Substitutions in a minibinder against a bacterial globin-sensor domain

The target is a bacterial globin-sensor domain-containing protein.

Target sequence: MSRLSVRDLQVYLKQRTHEELAKDIVTLFRRFDAVKDYYQLQLDETSVKAITDRYKAVIRQEFFPERGFGKARLSVARRAITDCMKLVTSQHDIADLVLYYVEMGVEFTGAYGDIDEPFYNSMESMYERAAKFISQHNMQNQFAARCWKILRDTSGMGWGFHDRLSAIYDEYFEA

Starting binder sequence: RRRRRRRGSRDRLRARIRRILREFERAGDPEFAREFLALMSQGLSERQLRRFRIALFRLLLERERRR

The predicted pose of the binder on its target:
Amino acid sequence: MSRLSVRDLQVYLKQRTHEELAKDIVTLFRRFDAVKDYYQLQLDETSVKAITDRYKAVIRQEFFPERGFGKARLSVARRAITDCMKLVTSQHDIADLVLYYVEMGVEFTGAYGDIDEPFYNSMESMYERAAKFISQHNMQNQFAARCWKILRDTSGMGWGFHDRLSAIYDEYFEA
Amino acid sequence: RRRRRRRGSRDRLRARIRRILREFERAGDPEFAREFLALMSQGLSERQLRRFRIALFRLLLERERRR
Repeated sequence: MSRLSVRDLQVYLKQRTHEELAKDIVTLFRRFDAVKDYYQLQLDETSVKAITDRYKAVIRQEFFPERGFGKARLSVARRAITDCMKLVTSQHDIADLVLYYVEMGVEFTGAYGDIDEPFYNSMESMYERAAKFISQHNMQNQFAARCWKILRDTSGMGWGFHDRLSAIYDEYFEA
Repeated sequence: RRRRRRRGSRDRLRARIRRILREFERAGDPEFAREFLALMSQGLSERQLRRFRIALFRLLLERERRR
């Protein structure tokens, strides 16, 4: 039998009693941090900041750890974004997190200088994803100033990075 | 434009190299950091400084990723 589908699970769940389903959920809650976080958000919406701050800490650790020098493993930092987006559905919090990644990369480049083209391509790609997402959800008023500051902070960075971010900003935020 | 950008760029370049060298010092290689700072005081060209910055930074990243 291949990997179970949602439909397969639904057939199974329909045959379970309320008590059995509750026990299944409690078992999942005890075993998996993601399930704990899911129910934390369901039961206390004010938890979103604490949860997103944990993912931001993963991103920050890659660029500016409390001890030592950052490894700048972009795949690790981007994974934190995708994992957080599985839990957090607020459009504002998603845009905030994606821009935080770009801010950390820009700050790292500001501190130590250019690294390589793949690094800039990752920052550009995520800046564009954020700008597009912000525009699609009509959040320009909340985020345009922050996106402009990121762009300004790339002044003097090489490899066409500043110009590419400038083009993205103009596309999504220019009235 | 060019005058302000070139002066600011050179200052930033030197500051970035010093910051990278401090990380080498913290990583247990203070003699390398000290020797390179002395080399910088002998008047390296901007082109030499740019080459050294990127080479030093890549070496530092490579070391950290191996830990």

Every statement about binding rests on computed structures, and neither the structures nor the outcomes have been measured.

1. The first mutant combines R16K and E64D in the starting binder, which serves as the parent sequence. R16, in binder helix 1, hydrogen-bonds to the backbone of target G110 and lies against Y112 and G113, while E64, in helix 3, touches target F69. The mutant is expected to be a weaker binder and is dropped. K16 still meets Y112 and G113 but loses the hydrogen bond, and D64 stays against F69. Both charges are preserved, so the missing backbone bond is a plausible cause, although the shorter side chain at position 64 may contribute.

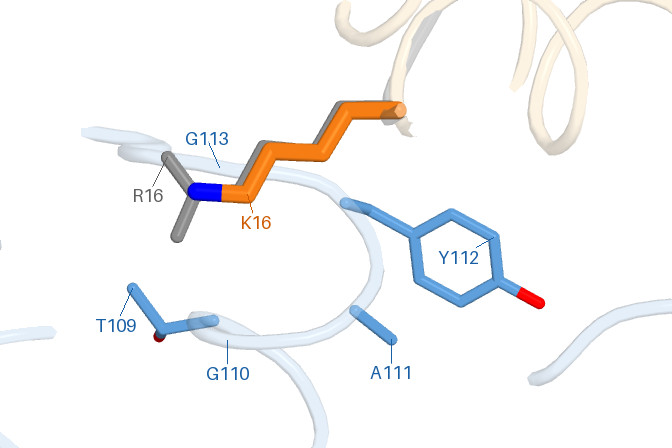
R16K beside target residues T109 to G113, with the old side chain in gray, the new one in orange and the target residues in blue. These views use one predicted model apiece and draw its polar contacts as dashes; the text counts only contacts that most of the models share.

2. The next substitutions are I20R in helix 1 and R65Q in helix 3. Binder I20 only grazes target Y112, whereas R65 lies along target K71 and hydrogen-bonds to the backbone of K71 and A72. Together the changes are predicted to destabilize the complex severely, and the parent sequence is kept. The mutant has no reliable modelled position on the target. Glutamine may be too short to replace arginine at this loop, or a long, charged residue may fit poorly beside Y112.

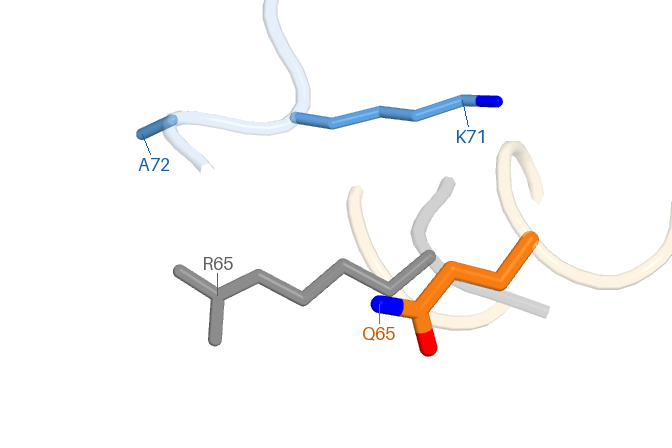
R65Q next to target K71 and A72.

3. This mutant pairs E23P with R65H. E23, in binder helix 1, rests against target F69, and R65 supplies the bonds to the K71 and A72 backbone. A much weaker binder is expected, so neither substitution is retained. The binding arrangement becomes too uncertain to assign contacts. Proline lacks the backbone NH that a helix needs and may distort helix 1, while histidine has less reach than arginine. Either could account for the result.

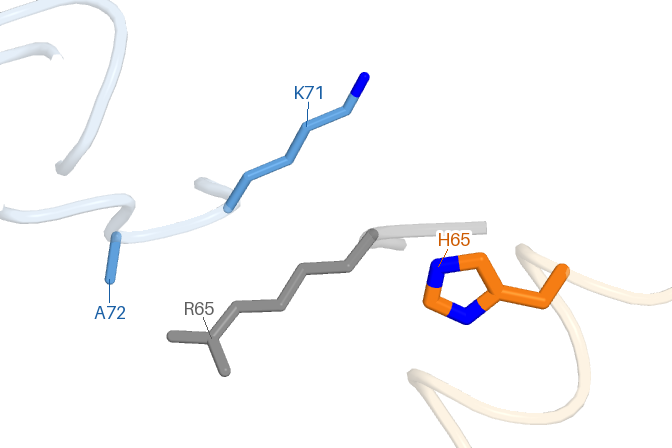
R65H near target K71 and A72, with the mutant superimposed on the parent's pose.

4. E23D shortens the binder side chain that touches target F69, and R67E reverses the charge of the binder's last residue, whose backbone hydrogen-bonds to target K71. The pair is predicted to destabilize the complex greatly and is discarded. No dependable pose emerges. Aspartate is less favorable in helices than glutamate and offers less surface to an aromatic ring, which may matter here. The bond at position 67 uses the main chain, so its dependence on arginine is unclear.

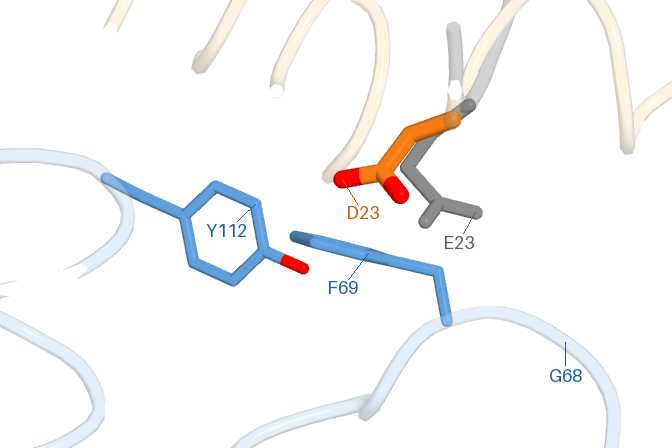
E23D with target G68, F69 and Y112, shown by overlaying the mutant on the parent's pose.

5. R16L is combined with E64D. In the parent sequence, R16 bonds to the backbone of target G110 and contacts Y112 and G113, and E64 touches target F69. This mutant is expected to be a far weaker binder, and the parent stands. Its placement on the target is unresolved. Because it differs from mutant 1 only at position 16, leucine appears less suitable there than lysine, at least alongside D64. A branched, nonpolar side chain probably makes a poor partner for the exposed backbone around G110.

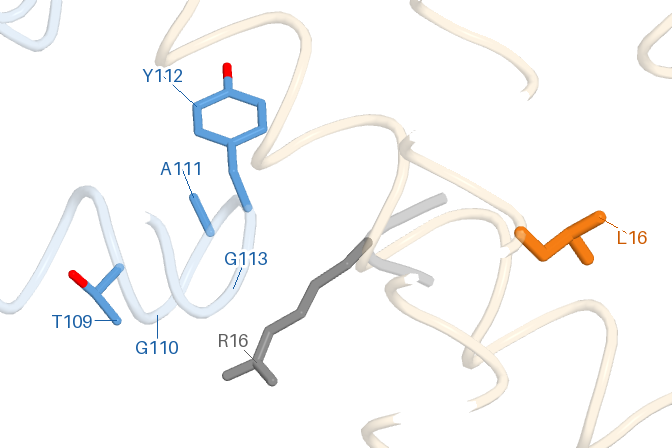
R16L beside target T109 to G113, with the mutant placed in the parent's pose.

6. E23H replaces the glutamate against target F69, and L37A trims a residue in binder helix 2 that makes no consistent contact with the target. These substitutions are predicted to stabilize the complex, and the mutant becomes the parent sequence. H23 touches both F69 and Y112 and forms a hydrogen bond to Y112, while A37 remains away from the interface. A ring that can also hydrogen-bond suits these aromatic neighbors, which makes histidine the likelier source of the gain, though an indirect effect of L37A cannot be excluded.

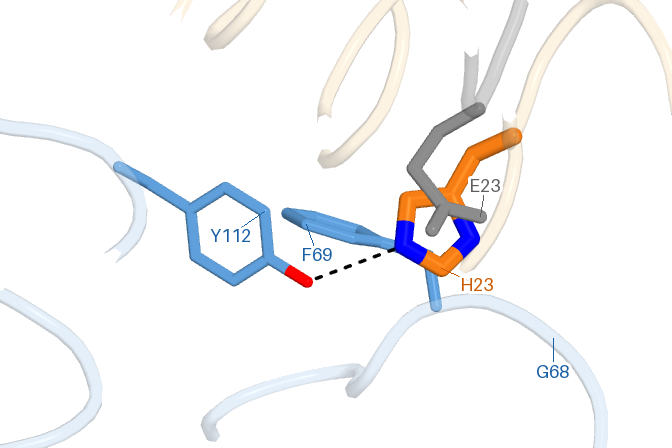
E23H among target G68, F69 and Y112.

7. The new parent receives R16Q and D29M. R16 holds the backbone of target G110 and lies against Y112 and G113, whereas D29 sits in a binder loop with no lasting target contact. The result is expected to be a stronger binder, and both substitutions are carried forward. Q16 preserves the hydrogen bond and the same neighbors, and M29 stays out of contact. Glutamine makes the bond that lysine did not and leucine cannot, suggesting that this position needs a well-placed donor more than a positive charge. The contacts do not explain the gain itself, which could come from either substitution.

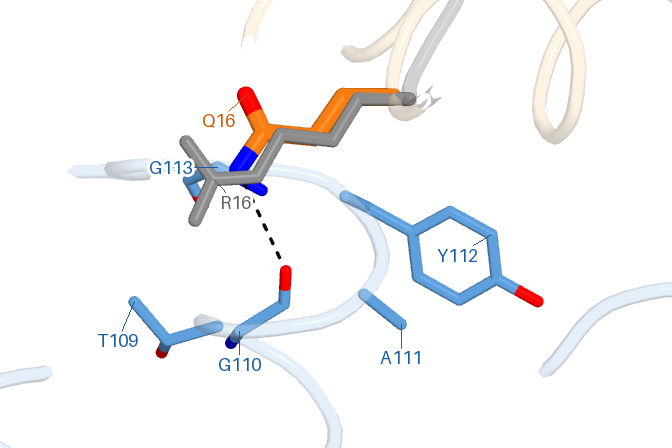
R16Q alongside target T109 to G113.

8. R19S and L60V each shorten a side chain at the interface. R19, in binder helix 1, hydrogen-bonds to the backbone of target A111 and lies over A111 and Y112, and L60, in helix 3, contacts target F69. The predicted destabilization of the complex is large, and the parent sequence is unchanged. S19 still touches Y112 but loses all contact with A111, while V60 continues to meet F69. Serine is probably too short to reach the A111 backbone, although valine's lower helix propensity may add to the cost.

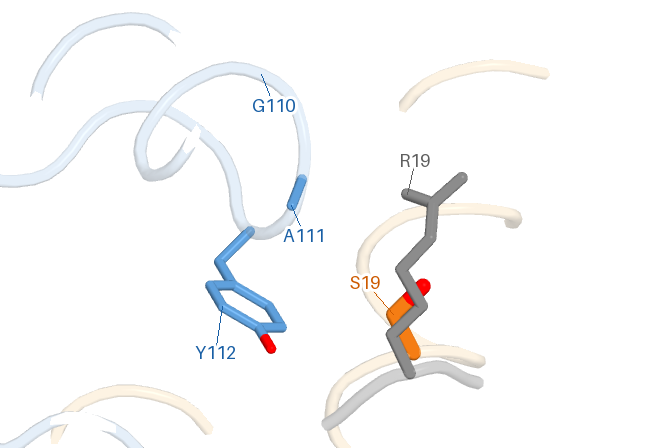
R19S near target G110, A111 and Y112.

9. L60Y and R65W place aromatic side chains in binder helix 3, where L60 touches target F69 and R65 bonds to the backbone of target K71 and A72. The mutant is expected to be a much weaker binder and is set aside. It adopts no well-defined position on the target. The bulky rings may crowd the loop, and tryptophan is unlikely to reproduce arginine's hydrogen bonds, but these effects cannot be separated.

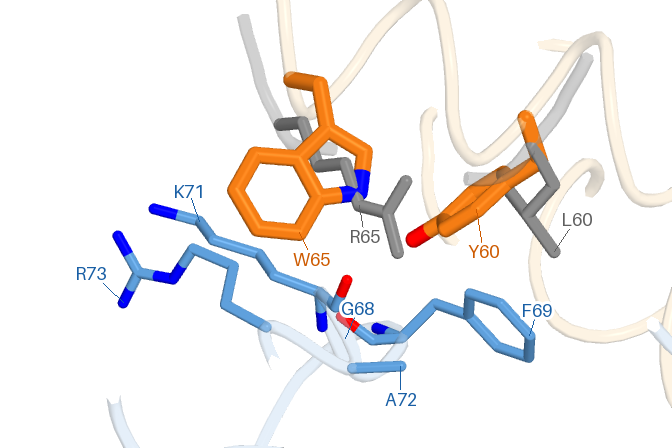
L60Y and R65W by target G68, F69 and K71 to R73, with the mutant overlaid on the parent's pose.

10. L60A and E64V alter neighboring turns of binder helix 3, both of which touch target F69. The stability of the complex is predicted to be about the same, and the parent is retained. A60 still contacts F69, V64 meets both F69 and K71, and binder R53 gains a contact with target Y112. Valine may offer a better nonpolar surface for the F69 ring and the hydrocarbon part of K71, offsetting the smaller residue at position 60.

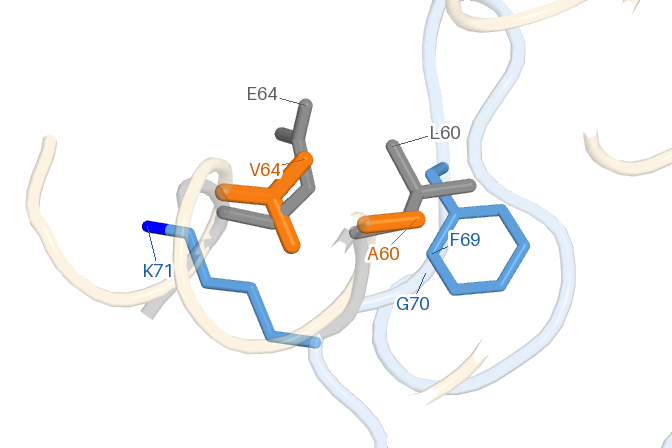
L60A and E64V beside target F69, G70 and K71.

11. L60M and E64V change the same leucine and glutamate that face target F69. This combination is expected to give a stronger binder and is adopted as the parent sequence. M60 lies against F69 and V64 against F69 and K71, while binder L61 loses its contact with F69. The only difference from mutant 10 is at position 60, so methionine is favored over alanine when V64 is present. Its longer, flexible side chain probably covers the aromatic ring more fully.

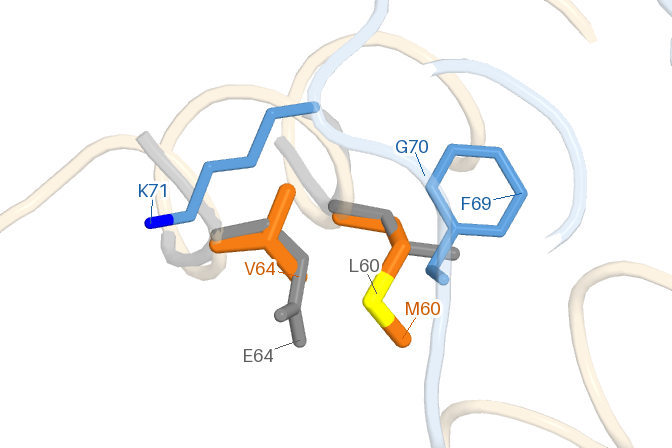
L60M and E64V beside target F69, G70 and K71.

12. R4A changes a helix 1 residue with no regular target contact, and M60L restores leucine at the binder position facing target F69. Neither a stronger nor a weaker binder is expected, so the parent stays. L60 contacts F69 as methionine did, A4 makes no steady contact, and binder I20 loses its contact with target Y112. Unless R4A masks a difference, leucine and methionine are about equivalent here, which suggests that V64 contributed to the gain in mutant 11.

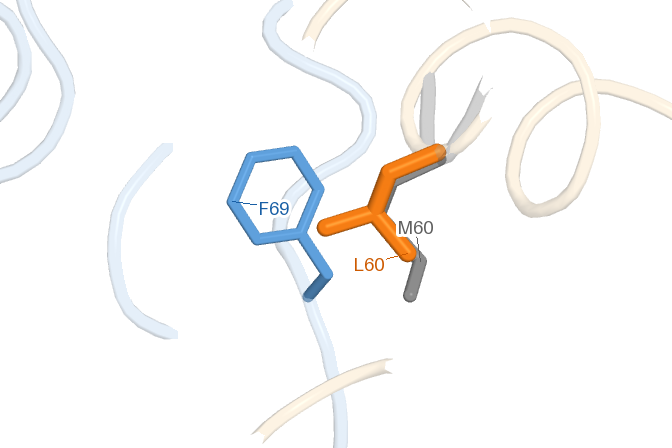
M60L against target F69.

13. F57L is combined with M60L. F57, in binder helix 3, sits among target F69, F108, Y112 and I115, and M60 touches F69. The substitutions are predicted to leave the complex about as stable as before and are not carried forward. L57 keeps F69 and Y112 but no longer reaches F108 or I115. L60 stays on F69, and binder L61 shifts from target K71 to F69. A smaller hydrophobic residue appears adequate at position 57, perhaps because L61 partly compensates.

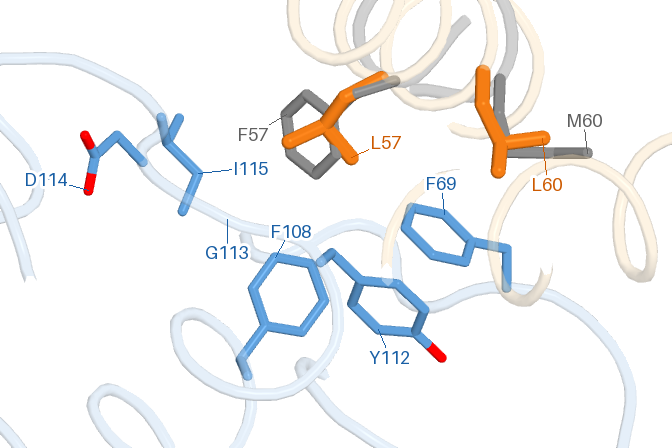
F57L and M60L with target F69, F108 and Y112 to I115.

14. Here F57L accompanies G43D. G43 lies in a binder loop without persistent target contact, while F57 meets target F69, F108, Y112 and I115. Binding is expected to be essentially unchanged, and the parent sequence is kept. D43 stays off the target, L57 contacts only F69 and Y112, and binder L61 again gains F69. The agreement with mutant 13 suggests that reaching F108 and I115 is not essential while F69 and Y112 remain covered.

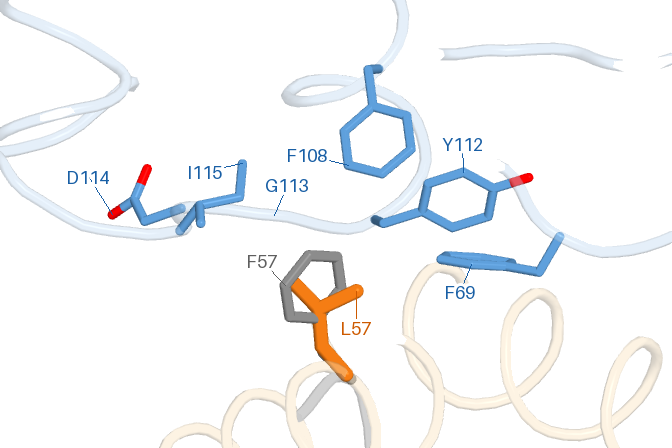
F57L with target F69, F108 and Y112 to I115.

15. R19H and R65L replace an arginine in each of the binder's contacting helices. R19 bonds to the backbone of target A111 and touches Y112, and R65 bonds to the backbone of target K71 and A72. The pair is predicted to destabilize the complex sharply and is not retained. The mutant cannot be placed on the target with confidence. Histidine may fall short of A111, and leucine has no side-chain donor, so backbone bonds may be lost at both ends of the interface.

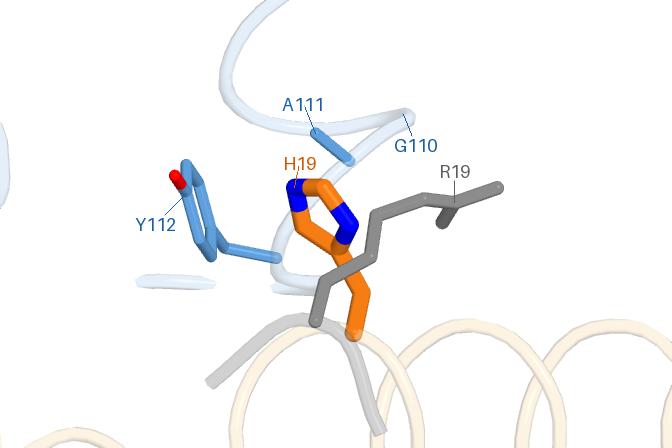
R19H near target G110, A111 and Y112.

The best design is mutant 11, which carries R16Q, E23H, D29M, L37A, L60M and E64V. It has a confidently modelled interface and is expected to be a far stronger binder than the starting design.

Final binder sequence: RRRRRRRGSRDRLRAQIRRILRHFERAGMPEFAREFAALMSQGLSERQLRRFRIALFRLMLERVRRR

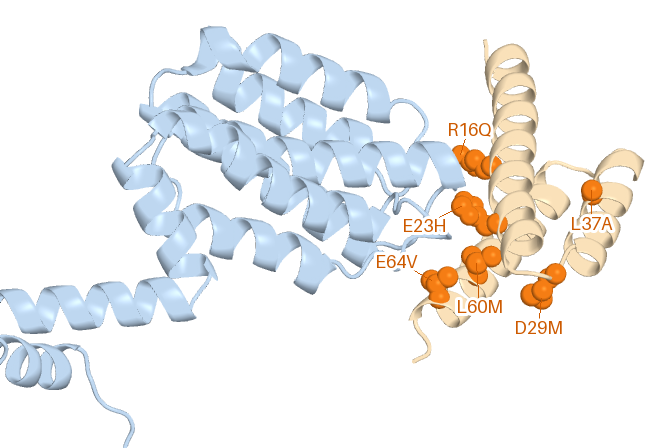
The final complex, with the target in pale blue, the binder in pale orange and the side chains that differ from the start as orange spheres.

For this target, the predictions favor a binder that covers the aromatic residues F69 and Y112 and hydrogen-bonds to the exposed backbone around them. On the polar side, binder Q16 bonds to target G110, R19 to A111, R53 to Y112 and D114, and R65 to K71 and A72. Position 16 appears to need a suitably placed donor, with glutamine or arginine preferred to lysine or leucine. Every mutant lacking R19 or R65 is predicted to be far weaker, so both are best kept, although each was only replaced alongside another substitution. R53 was never varied.

Against the aromatic residues, the predictions favor histidine at binder position 23, phenylalanine or leucine at 57, methionine or leucine at 60 and valine at 64. Binder I20 and L61 add nonpolar contact with target Y112 and K71, respectively. The changes to avoid, on the evidence of paired substitutions, are shortening the arginines that bond to the target backbone or making them nonpolar, placing proline or aspartate at 23, and introducing arginine at 20, tyrosine at 60 or glutamate at 67.